# Design review: a helical minibinder for a PD-(D/E)XK nuclease domain protein

The target is a PD-(D/E)XK nuclease domain-containing protein from the FCB group of bacteria, and the sequence shown may be one domain of it. Its site spans a surface of strands, the edge of a helix and neighboring loops.

Target sequence: MRRQPNTVGGGSRTNENGLSFEGRTDLLESFNNHPDFEVKENKVFQDNRLVGEYYEKHNFYNHFLEINGVDWKNIISKKYLPDSIFVNLKNNTIYVIEKKFQQDSGSVDEKLQTCDFKKKIYQKLLDSLDYEVNYYYLLNDWFTKPQYKDVFDYIESVNCKKFIEFIPFEELGL

Starting binder, 69 residues: MSEKEIKKKNRKQRRVAKYNAYREAQAINIFLREAKKESDEKKKEKLIEAAEETLEELKESLELVELLE

In silico complex, binder last:
């Protein structure tokens, strides 16, 4: 049985939701709630050693790409904003994390069918650097329903991954 | 791998090494600022040790930058 920190918020164990899906899947808070990790600015430390950096949305473009001299306007036709990116400095790998929350049944699983395209966009942005790119979906427990089997098979077929409610730190190379 | 492909790979690795050196320098600065604020001498010493270990990583990153020129 894997451990789930209570500070992520009101999961199914309470009658009151303490945190939204965004709050209970906040990667920086997950690091701060783990005794082996500490976050200072956007830098992630494990046992007082720098192991990575966290970026989100425009900060990936404004702080990571720009500092590395990547002019995104010459590479892609529009910005594709990530929800979260963890840069692992020990294995030079970028983990792009896309969060999806659903409460009602519907045909909105089409957003889970774009992972290969998005992964290739980030690979294109990073072509001048020597980073590996992993693309992960982080989904709430609605997606445990069997209707998502085909789209999950697709995600696996294009070497992307999905996770329900949390991502184990080992899947970020930690 | 051809000579051309090796040179291209080396340029990409050199850029990553330069950015890693930059990140390591930022981490050293963070550790030293935190150590200056810390009143617990054992915690202060651990922060200084972390800065020193990061400095060794920075030296390795800079050596890689030179090697890949």
């Amino acid at each position: 049985m894997r451990r789930q920190p209570n500070t992520v918020g009101g999961g199914s164990r309470t009658n009151e939701n303490g945190l939204s899906f965004e709050g209970r899947t906040d990667l920086l808070e997950s690091f701060n709630n783990h005794p082996d990790f500490e976050v200072k600015e956007n830098k992630v430390f494990q046992d007082n050693r720098l192991v990575g950096e966290y970026y989100e949305k425009h900060n990936f473009y404004n702080h990571f790409l720009e500092i590395n001299g990547v002019d995104w306007k010459n590479i892609i036709s529009k910005k594709y904003l990530p929800d979260s990116i963890f840069v692992n400095l020990k294995n030079n790998t970028i983990y792009v994390i896309e969060k999806k929350f659903q409460q009602d049944s519907g045909s909105v699983d089409e957003k889970l069918q774009t992972c290969d395209f998005k992964k290739k966009i980030y690979q294109k942005l990073l072509d001048s650097l020597d980073y590996e790119v992993n693309y992960y979906y982080l989904l709430n427990d609605w997606f445990t329903k069997p209707q998502y089997k085909d789209v999950f098979d697709y995600i696996e077929s294009v070497n992307c991954k999905k996770f329900i409610e949390f991502i184990p730190f080992e899947e970020l190379g930690l | 791998m051809s000579e051309k492909e090796i040179k291209k790979k080396n340029r990409k690795q050199r850029r990553v090494a330069k950015y890693n050196a930059y990140r390591e320098a930022q981490a050293i600065n963070i550790f030293l600022r935190e150590a200056k604020k810390e009143s617990d001498e054992k915690k202060k010493e651990k922060l200084i040790e972390a800065a020193e270990e990061t400095l060794e990583e920075l030296k390795e990153s800079l050596e890689l930058v030179e090697l890949l020129e």

The binder's first helix runs across the site. Its early turns meet the target's acidic loop at D127 to Y131, its middle passes target I67 and L89, and its later turns cover target K40, K43 and F45. The second helix reaches target N48, R49 and K90.

All structures and outcomes here come from computational prediction, and none is a laboratory measurement. Each design adds mutations to the baseline, the best binder so far, and is compared with it.

## The strand surface and its rim

With F31->L + E34->D, the modelled interaction gets stronger. Binder L31 lies against target F45 and N48 as the phenylalanine did, and binder D34 keeps the salt bridge to target K40. Binder I30 now reaches target F45 too. Shorter side chains may let the helix settle closer, though neither mutation is tested alone. Both enter the baseline.

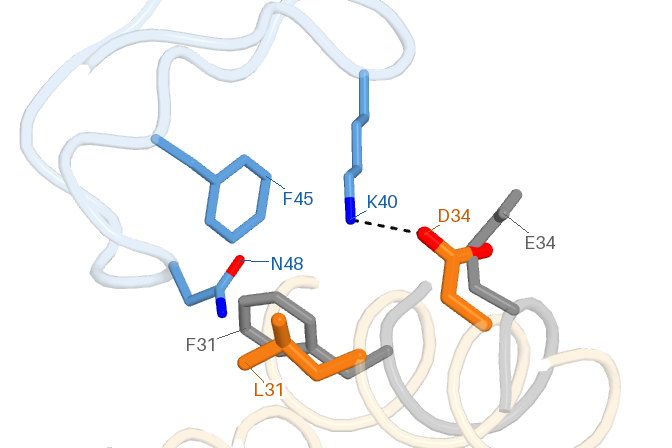
F31->L + E34->D beside target K40, F45 and N48, with old side chains in gray, new ones in orange and target residues in blue. Here and below, any dashes link polar atoms that lie close in one sampled model; the text counts only contacts that most of the models share.

The binder mutation E53->V leaves the predicted interaction about the same. A salt bridge to target R49 gives way to nonpolar contact with that arginine, suggesting that the charge pair is dispensable. The baseline stays as it is.

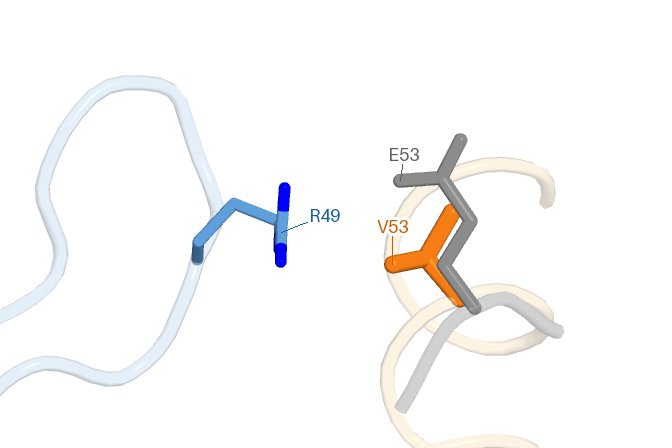
Binder E53->V next to target R49.

N20->Y + Y22->V weakens the modelled interaction. Binder N20 only grazes the target, whereas Y20 hydrogen bonds to target N92 and the L89 backbone. However, binder V22 loses the tyrosine's contact with target I67, and binder Y19 leaves I67 as well. Uncovering that hydrophobic side chain may outweigh the new bonds. Neither mutation is kept.

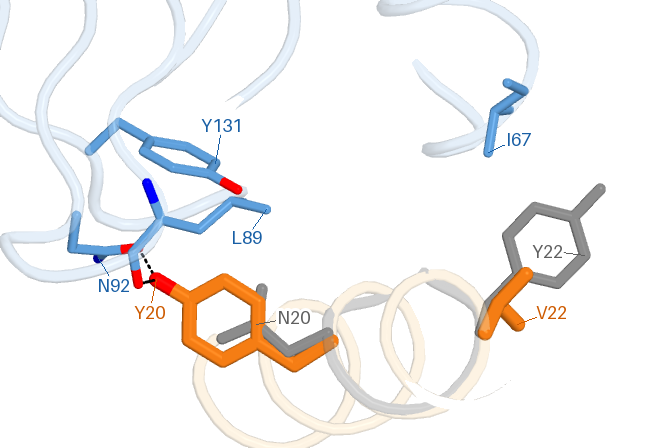
N20->Y + Y22->V with target I67, L89, N92 and Y131.

For D34->S + L47->V, the computed interaction is also weaker. Serine offers target K40 a hydrogen bond in place of a salt bridge, and valine hardly reaches target N48, which the leucine rested against. Either loss could be responsible.

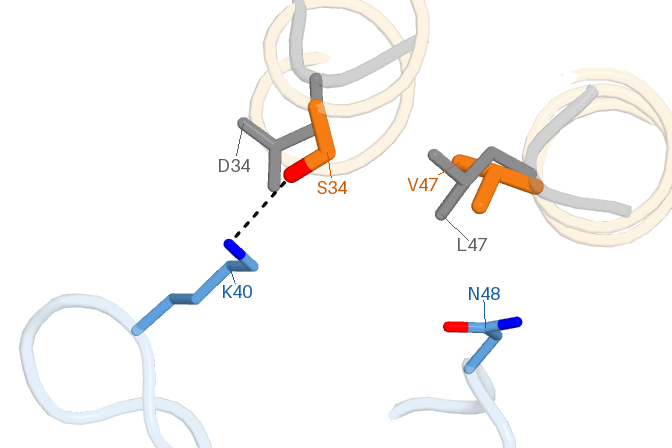
D34->S + L47->V near target K40 and N48.

## The center of the site

R23->V makes the modelled interaction weaker. The arginine pairs with target E53 and lies along target L89, while valine touches target K43, L50 and E53. The likely cost is leaving an acidic group without its partner from the binder.

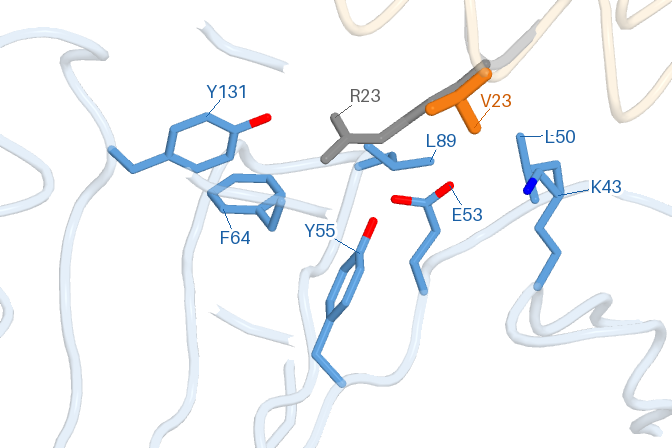
R23->V among target K43, L50, E53 and L89.

Under R23->Y + E57->W, the predicted interaction becomes much weaker. Neither aromatic residue can preserve the old salt bridges, from binder R23 to target E53 and from binder E57 to target R49. The binder has no reliable placement, so its new contacts are unknown.

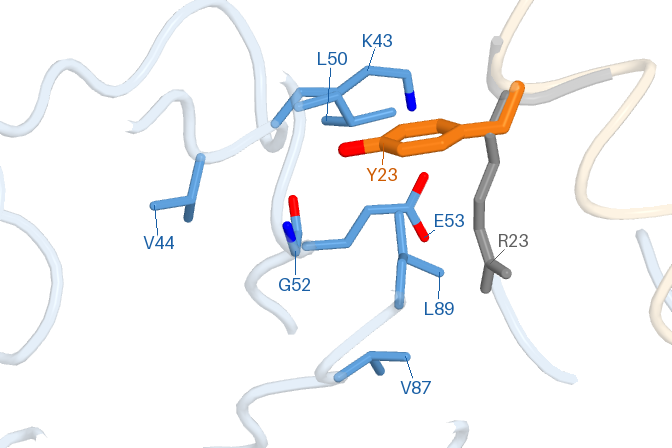
R23->Y laid onto the earlier design's pose, near target K43, L50, E53 and L89.

Y22->W + R23->V strengthens the modelled interaction and becomes the baseline. Binder W22 stays on target I67, and binder V23 meets target K43, E53 and L89 without the salt bridge. Binder V16 and N20 gain contacts with target N92. Since R23->V alone is unfavorable, tryptophan makes the difference in this pairing, perhaps because its broader ring covers I67 better.

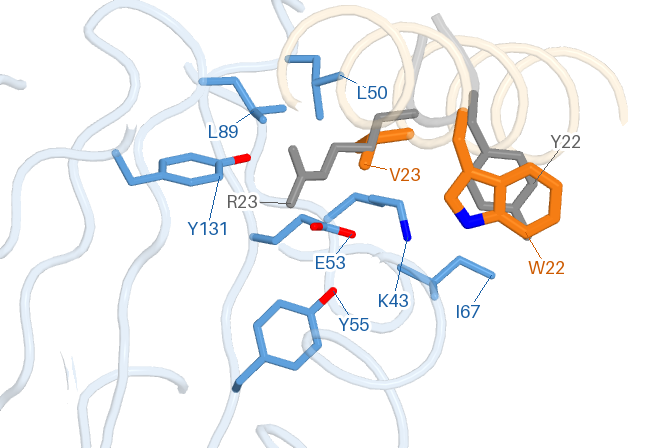
Y22->W + R23->V with target K43, E53, I67 and L89.

## The acidic loop and the opposite end

V16->I + L47->F + A50->L leaves the computed interaction far weaker. In the baseline, binder V16 nestles among target N92, L129, D130 and Y131, binder L47 grazes target K40, and binder A50 touches target N48. Every replacement is larger, so crowding is plausible, but there is no dependable pose to show where.

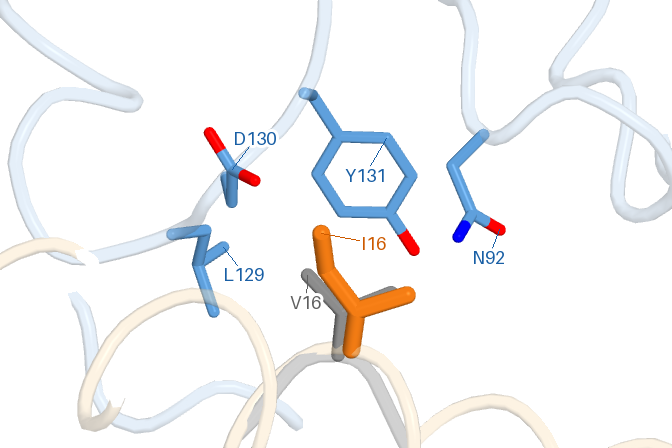
V16->I laid onto the earlier design's pose, among target N92, L129, D130 and Y131.

The modelled interaction also weakens sharply with L31->Y + D34->W. Tyrosine adds bulk where leucine meets target F45, and tryptophan removes the charge that pairs with target K40. Either could disrupt this end of the helix, although the predicted complex is too uncertain to tell.

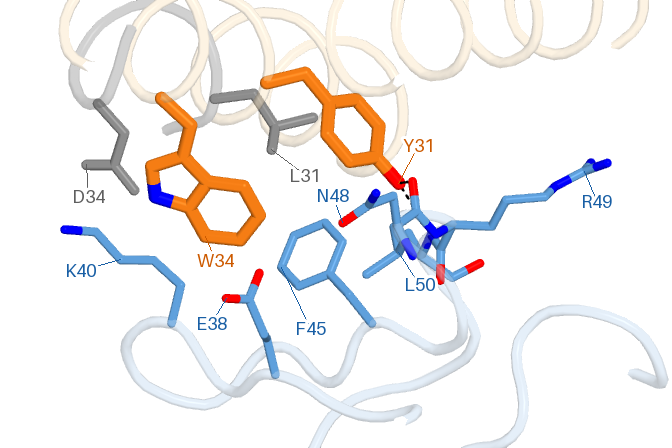
L31->Y + D34->W near target E38, K40, F45 and N48.

K9->H, on its own, greatly weakens the predicted interaction. The lysine forms a salt bridge with target D130, and the mutant cannot be placed with confidence. Histidine is shorter and mostly uncharged at neutral pH, which suggests that this position needs reach, positive charge or both.

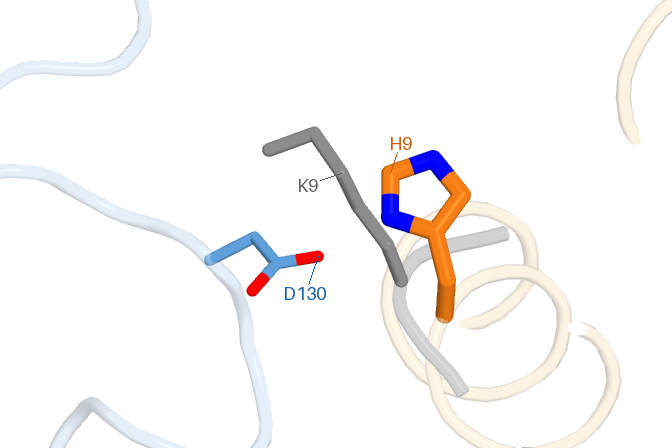
K9->H opposite target D130.

With R15->H + N20->Y, the modelled interaction is again much weaker. Binder R15 normally hydrogen bonds to target S128 and the backbones of N68 and S128, while binder N20 bonds to target N92. Histidine probably cannot span the arginine's network, but no trustworthy pose emerges, and the tyrosine may share the blame.

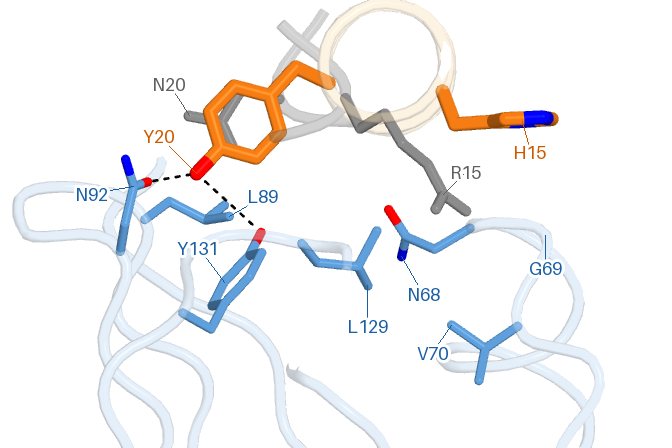
R15->H + N20->Y with target N68, L89, N92 and L129.

## Around target F45, N48 and L50

A50->G gives a stronger modelled interaction and joins the baseline. Removing the methyl group leaves only a faint contact with target N48, while binder V23 gains contact with target L50. Glycine usually costs helix stability, but here the extra room may let the binder sit better on the strands.

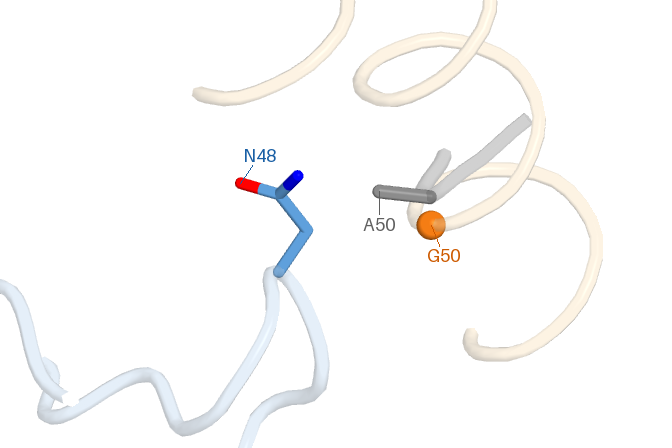
A50->G beside target N48.

After A27->V, the computed interaction is far weaker. Alanine fits against target F45 and L50, and valine touches both plus target K43. Meanwhile, binder V23 loses target L50, and binder V16 and N20 lose target N92. The branched side chain seems to act as a wedge, disturbing contacts several turns away.

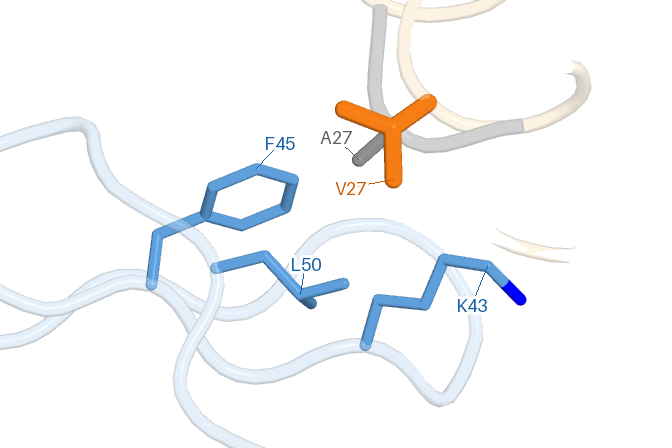
A27->V against target K43, F45 and L50.

E24->K + I30->W weakens the predicted interaction. Binder position 24 still only brushes target L50, and tryptophan meets target K40 and E41 as isoleucine did. Elsewhere, binder D34 comes close to the like-charged target E38, and binder V23 loses target E53. A shift in the helix may explain this, but it cannot be assigned to either mutation.

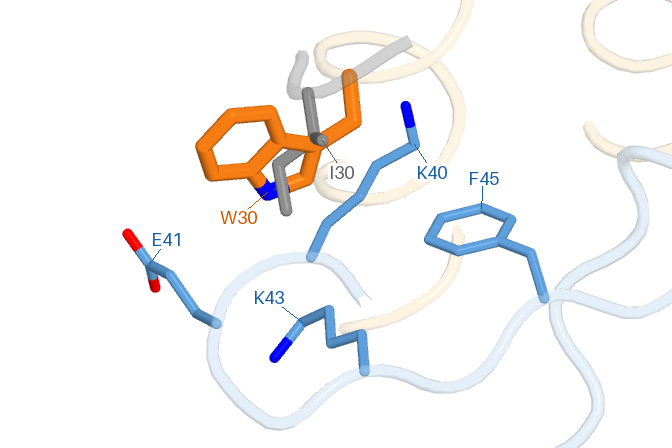
I30->W with target K40, E41, K43 and F45.

## The target's helix edge and R49

The modelled interaction grows stronger with K18->M + W22->Y + E53->V, and all three are carried forward. Binder position 18 makes no lasting target contact before or after. Binder Y22 keeps the tryptophan's contact with target I67, and binder V53 rests on target R49 without the salt bridge. Binder K12 gains a backbone hydrogen bond to target D130, and binder N20 and E24 settle against target L89 and L50, respectively. The contacts at the mutated positions do not explain the gain.

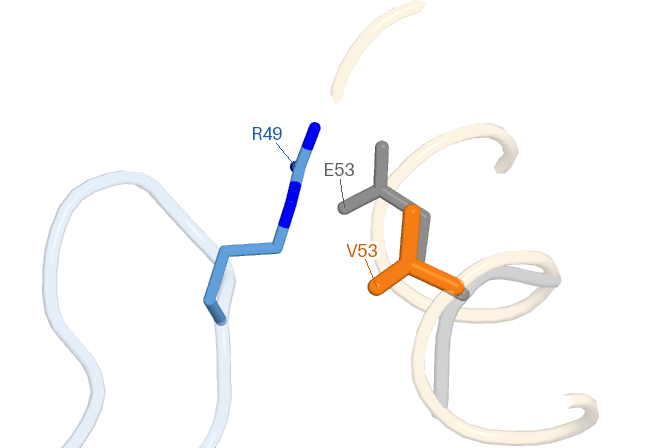
Binder E53->V alongside target R49.

R15->K + Y19->Q leaves the modelled interaction essentially unchanged and is not adopted. Lysine stays against target L129 but loses the arginine's hydrogen bonds. Glutamine keeps target F64 and bonds to target N68, giving up the tyrosine's bonds to target E53 and Y55 and its contact with I67. The contacts leave it unclear why these losses are tolerated.

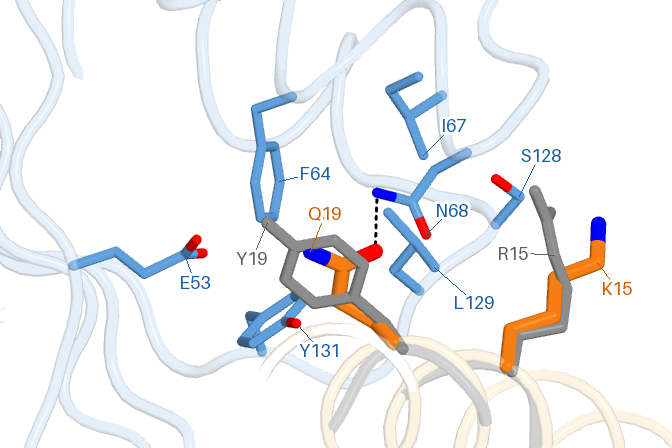
R15->K + Y19->Q near target E53, F64, N68, S128 and L129.

## The whole interface

The best design carries K18->M + R23->V + F31->L + E34->D + A50->G + E53->V. Its interface is confidently predicted, and its modelled interaction is much stronger than the starting binder's.

Best sequence: MSEKEIKKKNRKQRRVAMYNAYVEAQAINILLRDAKKESDEKKKEKLIEGAEVTLEELKESLELVELLE

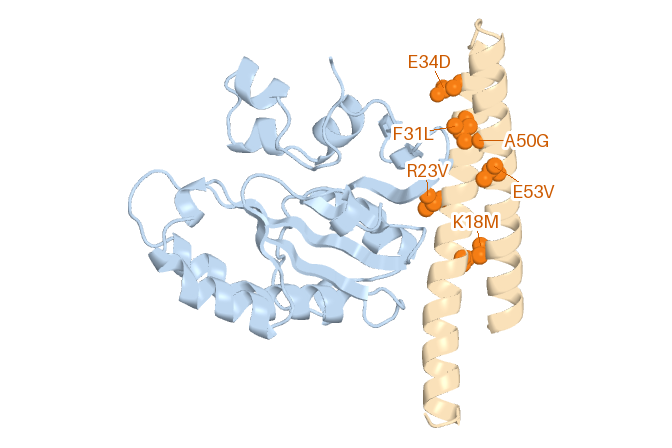
The final complex, with the target in pale blue, the binder in pale orange and side chains that differ from the start as orange spheres.

The predictions favor a first helix with complementary charges at both ends: binder K9 and K12 toward target D130 and D127, and binder D34 toward target K40. Between them, they favor a long, basic side chain at binder position 15, valine at 16 and an aromatic ring at 22 over target I67, though the evidence comes from combined mutations. Valine at binder position 23 is favored only alongside other changes, and position 53 accepts glutamate or valine.

Near target F45, N48 and L50, the predictions favor compact binder residues: alanine at 27 and glycine at 50, each supported by a single mutation, and L31 together with D34. The clearest things to avoid are histidine at 9 and valine at 27. Designs that add large rings at 20, 23, 30, 34, 47 or 57 also have weaker predicted interactions, although none of those mutations is tested alone.